Mutating a minibinder against ArsR

The target was the regulatory protein ArsR from Sinorhizobium medicae.

Target sequence: MIENDIFKALADPTRRAIFEKLASGSMNASALRDGMHISQPAMSQHLHVLRDAKLVREERHGRFVNYEVDPEGLALIAGWLTKYRAYWPARIDALRDLLKDMGQ

Starting minibinder: SSQEAKRKVIAGLSELIEQAYIMLAVIPRPDIKAILRQLLSKLQEAKEIVKTNENPDKAEVANYLDQILSLSSQVFDKLDQ

This is the structural model for those sequences.
Amino acid sequence: MIENDIFKALADPTRRAIFEKLASGSMNASALRDGMHISQPAMSQHLHVLRDAKLVREERHGRFVNYEVDPEGLALIAGWLTKYRAYWPARIDALRDLLKDMGQ
Amino acid sequence: SSQEAKRKVIAGLSELIEQAYIMLAVIPRPDIKAILRQLLSKLQEAKEIVKTNENPDKAEVANYLDQILSLSSQVFDKLDQ
């Protein structure tokens, strides 16, 4: 469920680029659009999707709104990745065993 | 059978490729993404060797598996940083 929501939100290359920019530091929507060839309404919709997936949150500084990576989304990604730490060595070992059976 | 083992190797490599793509999509760390791209390249090369050769060189594929293990370990080590 949660991993599926994150994957769907990040399936779009523009949303991945936005997420990567925000991973480097918080910024407002105008700064995010800099260097991207998308309209203000399109950016607003992308941020809405990322916010709904818990990947991005708003940060208020007085009258100004910045966007930043949401710690909840980062924790979910980290939890998912932790599950796969043991997965890779185990799968590689299984593949090594299968190689022994090839060509015999 | 040898053909059955070959199919299982291709399937196993395909599973790891899928996982590498998922990691590449969700990790917003350029240093880790660079390692993931190398990992994907080695996985795809290993899969191609097994898929396109009637009698794949087992030592060559094993060497790719060693590299894949090393690269995957680097990904998780950097995630701890």
């Amino acid at each position: 469920m949660i991993e599926n929501d994150i994957f769907k939100a990040l399936a779009d290359p523009t949303r991945r680029a936005i997420f990567e920019k925000l991973a480097s530091g918080s910024m407002n929507a105008s700064a995010l659009r800099d260097g991207m060839h998308i309209s203000q309404p399109a950016m607003s919709q992308h941020l809405h999707v990322l916010r709904d997936a818990k990947l991005v949150r708003e940060e208020r500084h007085g009258r100004f709104v910045n966007y930043e990576v949401d710690p909840e989304g980062l924790a979910l990604i980290a939890g998912w990745l932790t599950k796969y730490r043991a997965y890779w060595p185990a799968r590689i070992d299984a593949l090594r065993d299968l190689l022994k059976d090839m060509g015999q | 059978s040898s053909q059955e083992a070959k199919r299982k190797v291709i399937a196993g490599l395909s599973e790891l490729i899928e996982q590498a793509y998922i990691m590449l999509a969700v990790i917003p760390r350029p240093d880790i993404k660079a390692i993931l791209r190398q990992l994907l390249s080695k996985l795809q090369e290993a899969k191609e060797i097994v898929k396109t050769n009637e009698n794949p060189d087992k030592a060559e594929v094993a060497n790719y598996l060693d590299q894949i293990l090393s690269l995957s370990s680097q990904v998780f080590d950097k995630l701890d940083q």

All structures and effects on binding described here were computed from predictions of the interface, not measured.

1. The combination K8F, L16A, V61I and F76M was predicted to be unfavorable for binding, so the starting design remained the baseline. Binder Leu16, in helix 1, had lain against target Tyr87, Trp88 and Arg91, whereas alanine reached only Trp88. In helix 3, methionine at 76 kept target Arg85 but lost Tyr84 and Trp88. Binder positions 8 and 61 kept their partners, so thinner packing around the target's aromatic rings was a plausible cause.

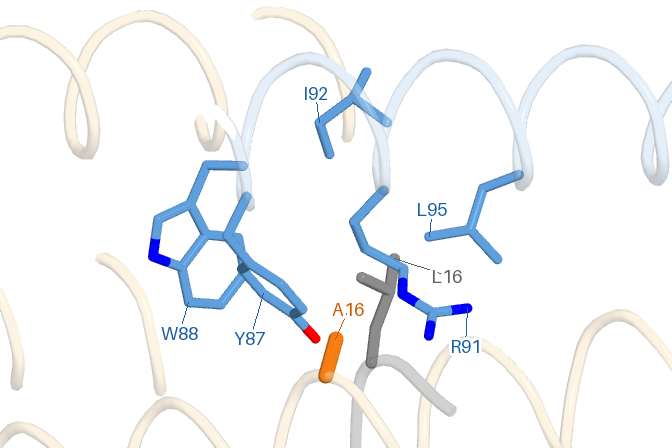
L16A, with the old binder side chain in gray, the new one in orange, and target residues including Tyr87, Trp88 and Arg91 in blue. Only one of the repeated predictions is pictured each time, with dashes for its possible hydrogen bonds; the text counts only contacts that most of the models share.

2. The V9L, L24H, L79V variant was a better predicted binder and became the baseline. Binder Val9, in helix 1, had touched target Leu95, Leu98, Leu99 and Met102; leucine kept only Leu95, while binder Lys58 gained target Leu99 and a hydrogen bond to the Lys100 backbone. Binder position 24 still had no steady partner, and 79 still met target Leu81. These contacts did not clearly explain the gain.

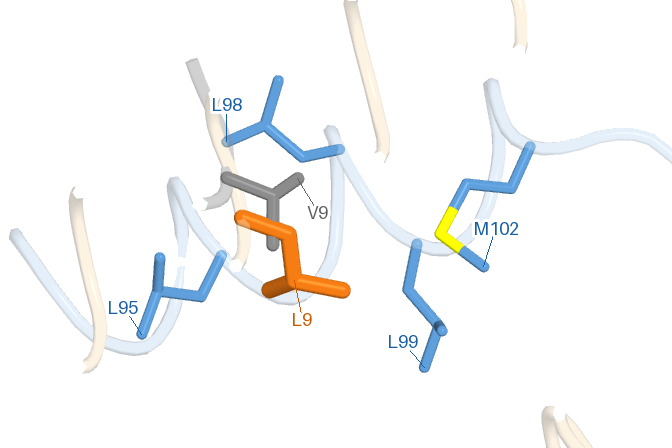
V9L beside target Leu95, Leu98, Leu99 and Met102.

3. S2A, Y21H, L69G and D80A yielded a binder expected to grip the target more firmly, and all were carried forward. Binder His21 reached target Arg16, where tyrosine had made no lasting contact, and binder Glu18 settled against target Phe7 and Ala11. The other mutations gave up a hydrogen bond to the target's Gly103 backbone, most packing on Pro89 and Ile92, and a salt bridge to Arg85. Better seating of helix 1 may have outweighed those losses.

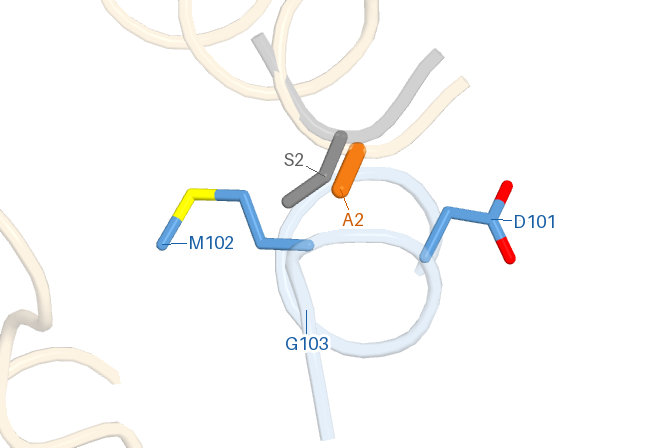
S2A near target Asp101, Met102 and Gly103, with the old binder laid onto the new pose.

4. The H21R, A25G, L65A variant showed greatly reduced binding in the prediction and was dropped. Binder positions 21 and 25 had both rested on target Arg16 and now only grazed it. In helix 3, alanine at 65 lost the leucine's close fit against target Leu95 and Arg96. Separate patches loosened together, and either could have accounted for the loss.

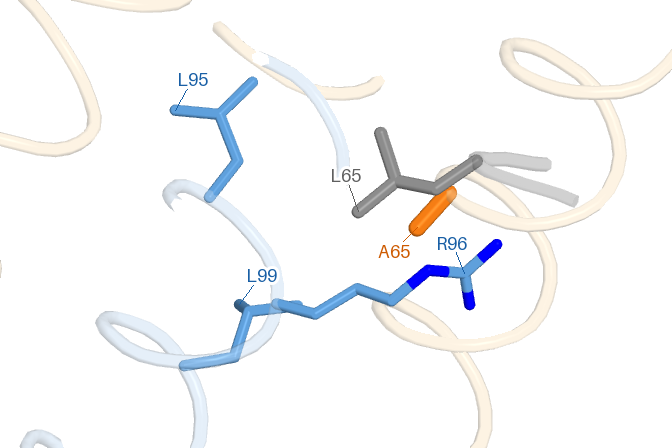
L65A opposite target Leu95, Arg96 and Leu99.

5. The A5G, D66M, F76H variant was predicted to keep about the affinity of the baseline, which stayed in place. Binder Gly5 drew away from target Asp101 and Met102, and methionine at 66 could not keep the salt bridge to target Arg96. Binder His76 held target Arg85 but lost Tyr84 and Trp88. Methionine had lost the same partners in trial 1, so this tolerance shifted suspicion there toward L16A.

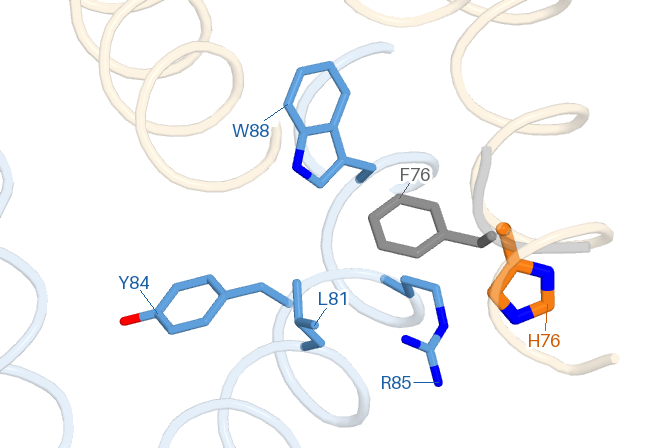
F76H among target Leu81, Tyr84, Arg85 and Trp88.

6. With A5L, M23V, H24R and A25R, the modelled binder engaged the target far less strongly than the baseline did, and none was kept. Binder Arg25 put a positive charge beside target Arg16, where alanine had fitted, and shortening binder Met23 to valine preserved contact with target Trp80 and Leu81 but lost Trp88. Repulsion and lost reach were both plausible causes. Binder Leu5 kept the alanine's partners, and Arg24 found no steady one.

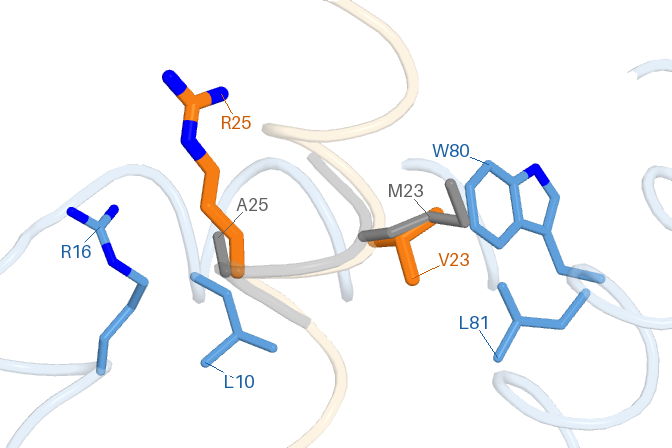
M23V and A25R with target Leu10, Arg16, Trp80 and Leu81, the old binder superimposed on the new pose.

7. Together, K8G, Q38E and K47R were computed to be roughly neutral for binding, and the baseline stood. Binder Lys8 had leaned on target Leu98, which glycine only brushed, suggesting that this contact contributed little. Positions 38 and 47, in the binder's helix 2, had no regular contact with the target before or after.

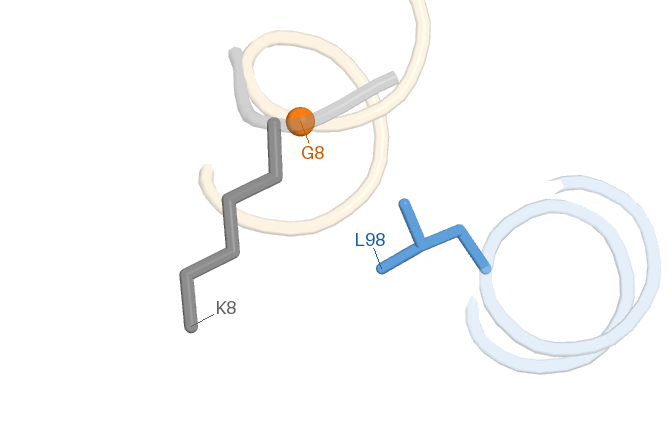
K8G next to target Leu98.

8. The E18I, P28A, D31E variant was predicted to be a better binder than the baseline and replaced it. Binder Ile18 met target Phe7 and Ala11, as glutamate had, and neighbouring binder Gln19 now reached Phe7 too. A hydrocarbon side chain probably suited this nonpolar patch better than a carboxylate, which is costly to strip of water. Binder positions 28 and 31 made no steady contact in either form, though indirect contributions could not be excluded.

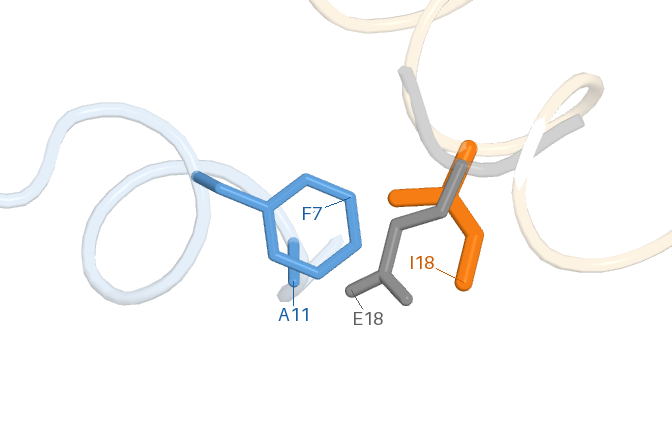
E18I against target Phe7 and Ala11.

9. K8Q, L16K and I22L gave a binder expected to hold the target much less firmly, and it was set aside. Binder Lys16 still lay on target Trp88 and Arg91, but brought its positive charge close to the arginine's, a likely penalty. Binder Gln8 kept target Leu98. Leucine at 22 kept target Phe7, Leu10 and Trp80, although its different branching may have unsettled its neighbours: binder Ile18 lost target Ala11, and binder Gln19 lost Phe7.

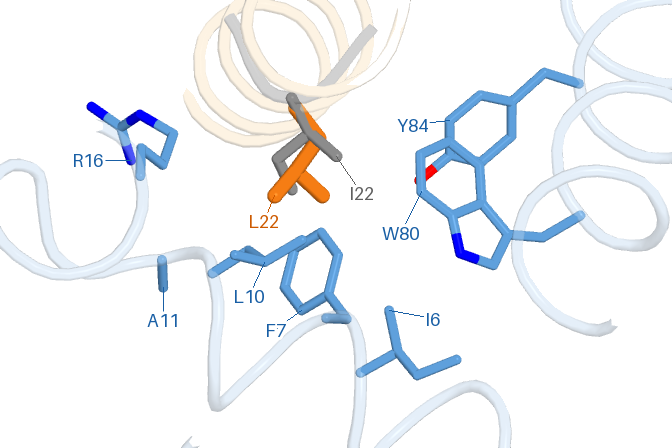
I22L amid target residues including Phe7, Leu10 and Trp80.

10. The A5V, L43I, K58R variant showed essentially unchanged predicted binding and was not adopted. Binder Lys58, early in helix 3, had hydrogen-bonded to the backbone of target Leu99 and Lys100; arginine instead lay along Leu99, Met102 and Gly103. Binder Val5 exchanged target Asp101 for Leu98, and binder Ile43 stayed on target Trp88. This end of the interface appeared to accept alternative arrangements.

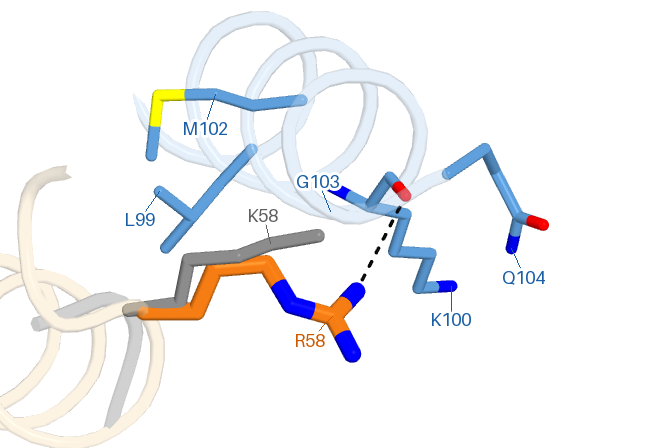
K58R alongside target Leu99, Lys100, Met102 and Gly103.

11. The A5L, L16F, L65Q, I68F variant was predicted to lose a great deal of affinity, leaving the baseline as it was. Binder Phe16 kept target Trp88 but shifted from Arg91 to Ile92 and Leu95, while binder Phe68 only skimmed Ile92, where isoleucine had packed. Polar glutamine at 65 kept target Leu95 but lost Arg96, and position 5 kept its partners. The new rings may have crowded a surface better fitted by aliphatic side chains.

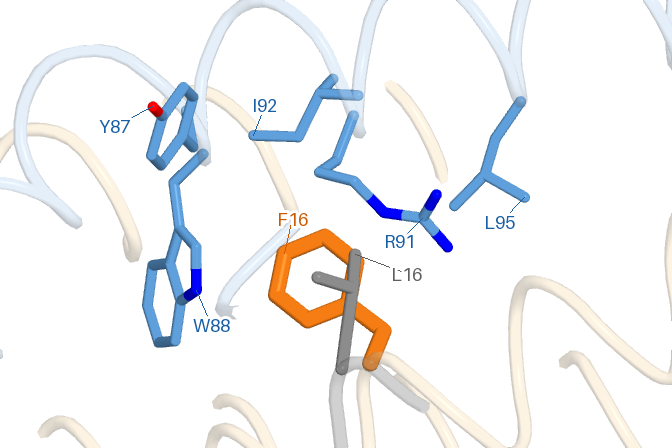
L16F facing target Trp88, Arg91, Ile92 and Leu95.

12. Carrying A5R, L13V, L16T and Q19V, the modelled binder engaged the target about as strongly as the baseline, which was retained. Binder Thr16 stayed on target Trp88 and Arg91 and added a hydrogen bond to the arginine. Valine at 19 lost target Tyr87 and the glutamine's hydrogen bond to Trp88, but nestled among Phe7, Trp80, Tyr84 and Trp88. Binder positions 5 and 13 kept their partners. The new interactions may have compensated for the smaller side chains.

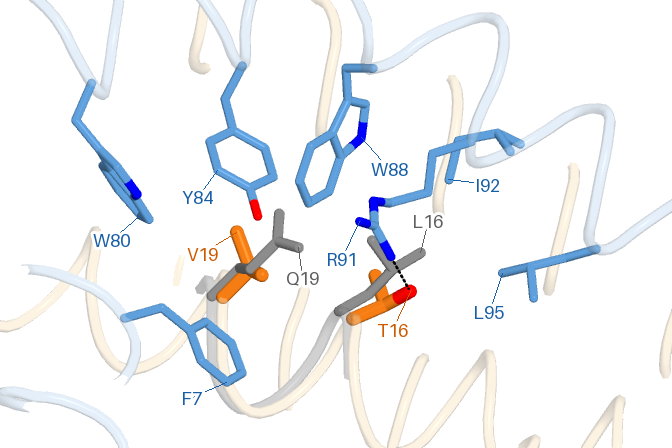
Q19V and L16T with target Phe7, Trp80, Tyr84, Trp88 and Arg91.

13. A2S, H21E and A80D were close to neutral for predicted binding and were not carried forward. Binder Ser2 regained its hydrogen bond to the target's Gly103 backbone, and binder Glu21 and Asp80 formed salt bridges with target Arg16 and Arg85, respectively. Such pairings often barely repay the cost of displacing water. Since positions 2 and 80 reverted without evident harm, the gain in trial 3 may have come from replacing binder Tyr21 or Leu69.

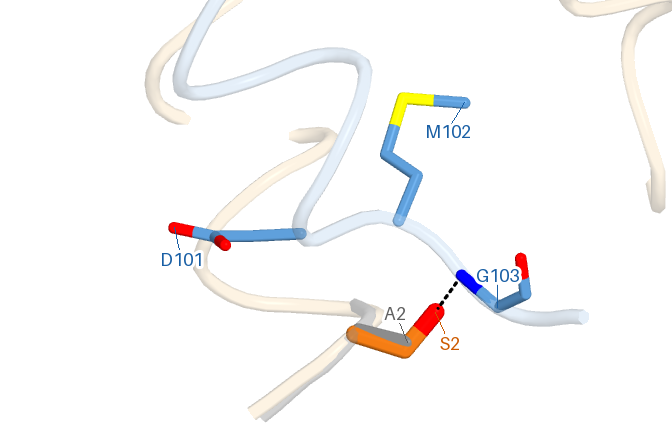
A2S near target Asp101, Met102 and Gly103.

14. The A2P, A5Y, L16F, F76Y variant was a far worse predicted binder than the baseline and was discarded. Binder Phe16 again left target Arg91 for Ile92, and binder Leu43 lost target Trp88. Proline at 2 let go of target Met102, while tyrosine at 5 added Leu98. Binder Tyr76 kept its packing and hydrogen-bonded to the backbone of target Tyr84 and Arg85. The echo of trial 11 suggested excess bulk at 16, though both trials also enlarged position 5.

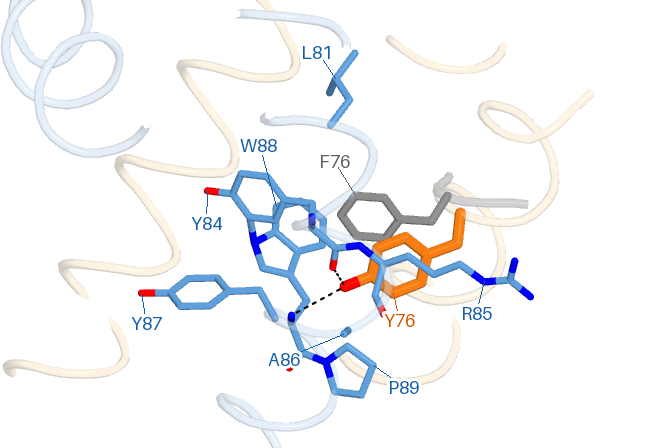
F76Y beside target residues including Tyr84, Arg85 and Trp88.

15. I22V, A25S and I27R produced a binder computed to grip much less firmly, so the baseline stood. Binder Val22 no longer reached target Phe7, and arginine at 27, in the loop after helix 1, all but lost the isoleucine's contact with target Leu81. Binder Ser25 gained a hydrogen bond to target Glu20, but binder Lys33 lost its salt bridge to that residue. Eroded nonpolar packing was a likely cause.

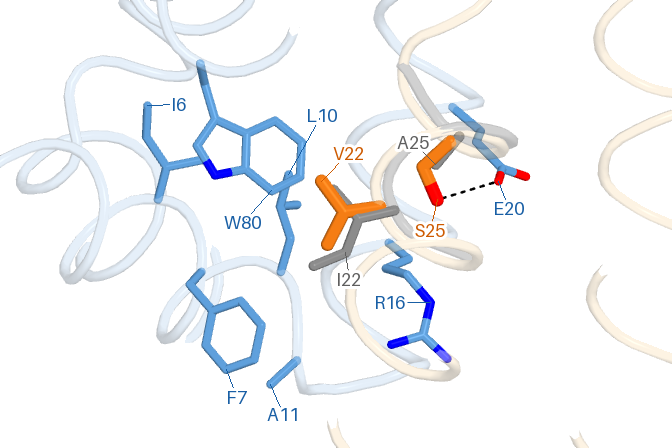
I22V and A25S with target Phe7, Leu10, Arg16, Glu20 and Trp80.

16. The L9K, L39Y, L65R variant showed sharply reduced predicted binding and was rejected. It could not be placed reliably on the target, so only the old contacts offered clues. Binder Leu9 had covered target Leu95 and Leu99, binder Leu65 had met target Leu95 and Arg96, and binder Leu39 had touched target Trp88. Positive charges probably suited that greasy, arginine-flanked surface poorly, and tyrosine may have been too large.

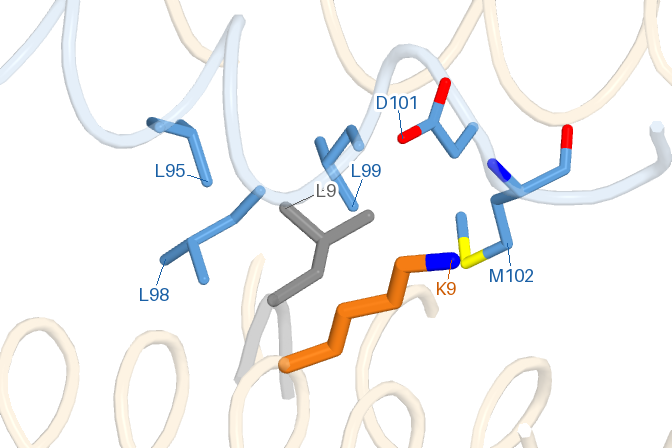
L9K with target Leu95, Leu98, Leu99 and Met102.

17. The L13P, Q19R, L43R variant was expected to lose much of the baseline's affinity and did not replace it. Again no trustworthy complex emerged. Binder Leu13 had rested on target Leu95, and binder Gln19 and Leu43 had both met target Trp88. Proline could have broken helix 1, and the arginines would have brought bulk and charge into a largely aromatic site.

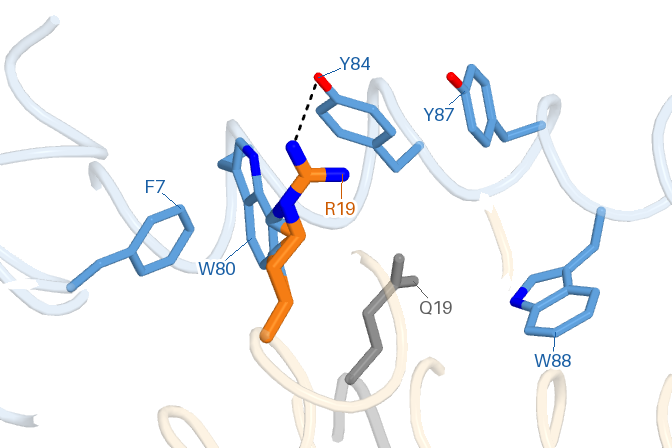
Q19R with target Phe7, Trp80, Tyr84, Tyr87 and Trp88.

The best design was the one from trial 8, predicted to bind far better than the start, with a confidently modelled interface. It carried S2A, V9L, E18I, Y21H, L24H, P28A, D31E, L69G, L79V and D80A.

Final sequence: SAQEAKRKLIAGLSELIIQAHIMHAVIARPEIKAILRQLLSKLQEAKEIVKTNENPDKAEVANYLDQIGSLSSQVFDKVAQ

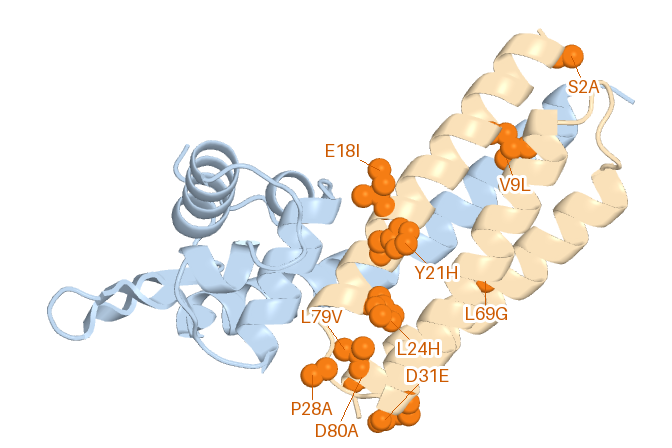
The final complex, with the target in pale blue, the binder in pale orange and the side chains that differ from the start as orange spheres.

Because mutations always came in groups, preferences at single positions remained inferences. Overall, the predictions favored a closely fitted nonpolar face. Binder Leu16, Met23, Leu39 and Leu43 gathered around target Trp88, with glutamine or valine alongside at 19. Position 16 was best served by a medium-sized, uncharged side chain, leucine or threonine. Isoleucines at binder 18 and 22 suited the patch around target Phe7, binder Ile27 covered target Leu81, and leucines at binder 9 and 65 suited the stretch around target Leu95. Facing target Arg16, the predictions favored alanine at 25 and histidine or glutamate at 21.

The salt bridges from binder positions 66 and 80 and the hydrogen bonds from 2 and 58 appeared dispensable. The predictions argued against positive charge beside target Arg16 or Arg91, alanine or phenylalanine at binder 16, shorter side chains at 22, 23 or 65, polar or charged replacements for the aliphatic residues at 9, 27, 43 and 65, and proline in the middle of helix 1.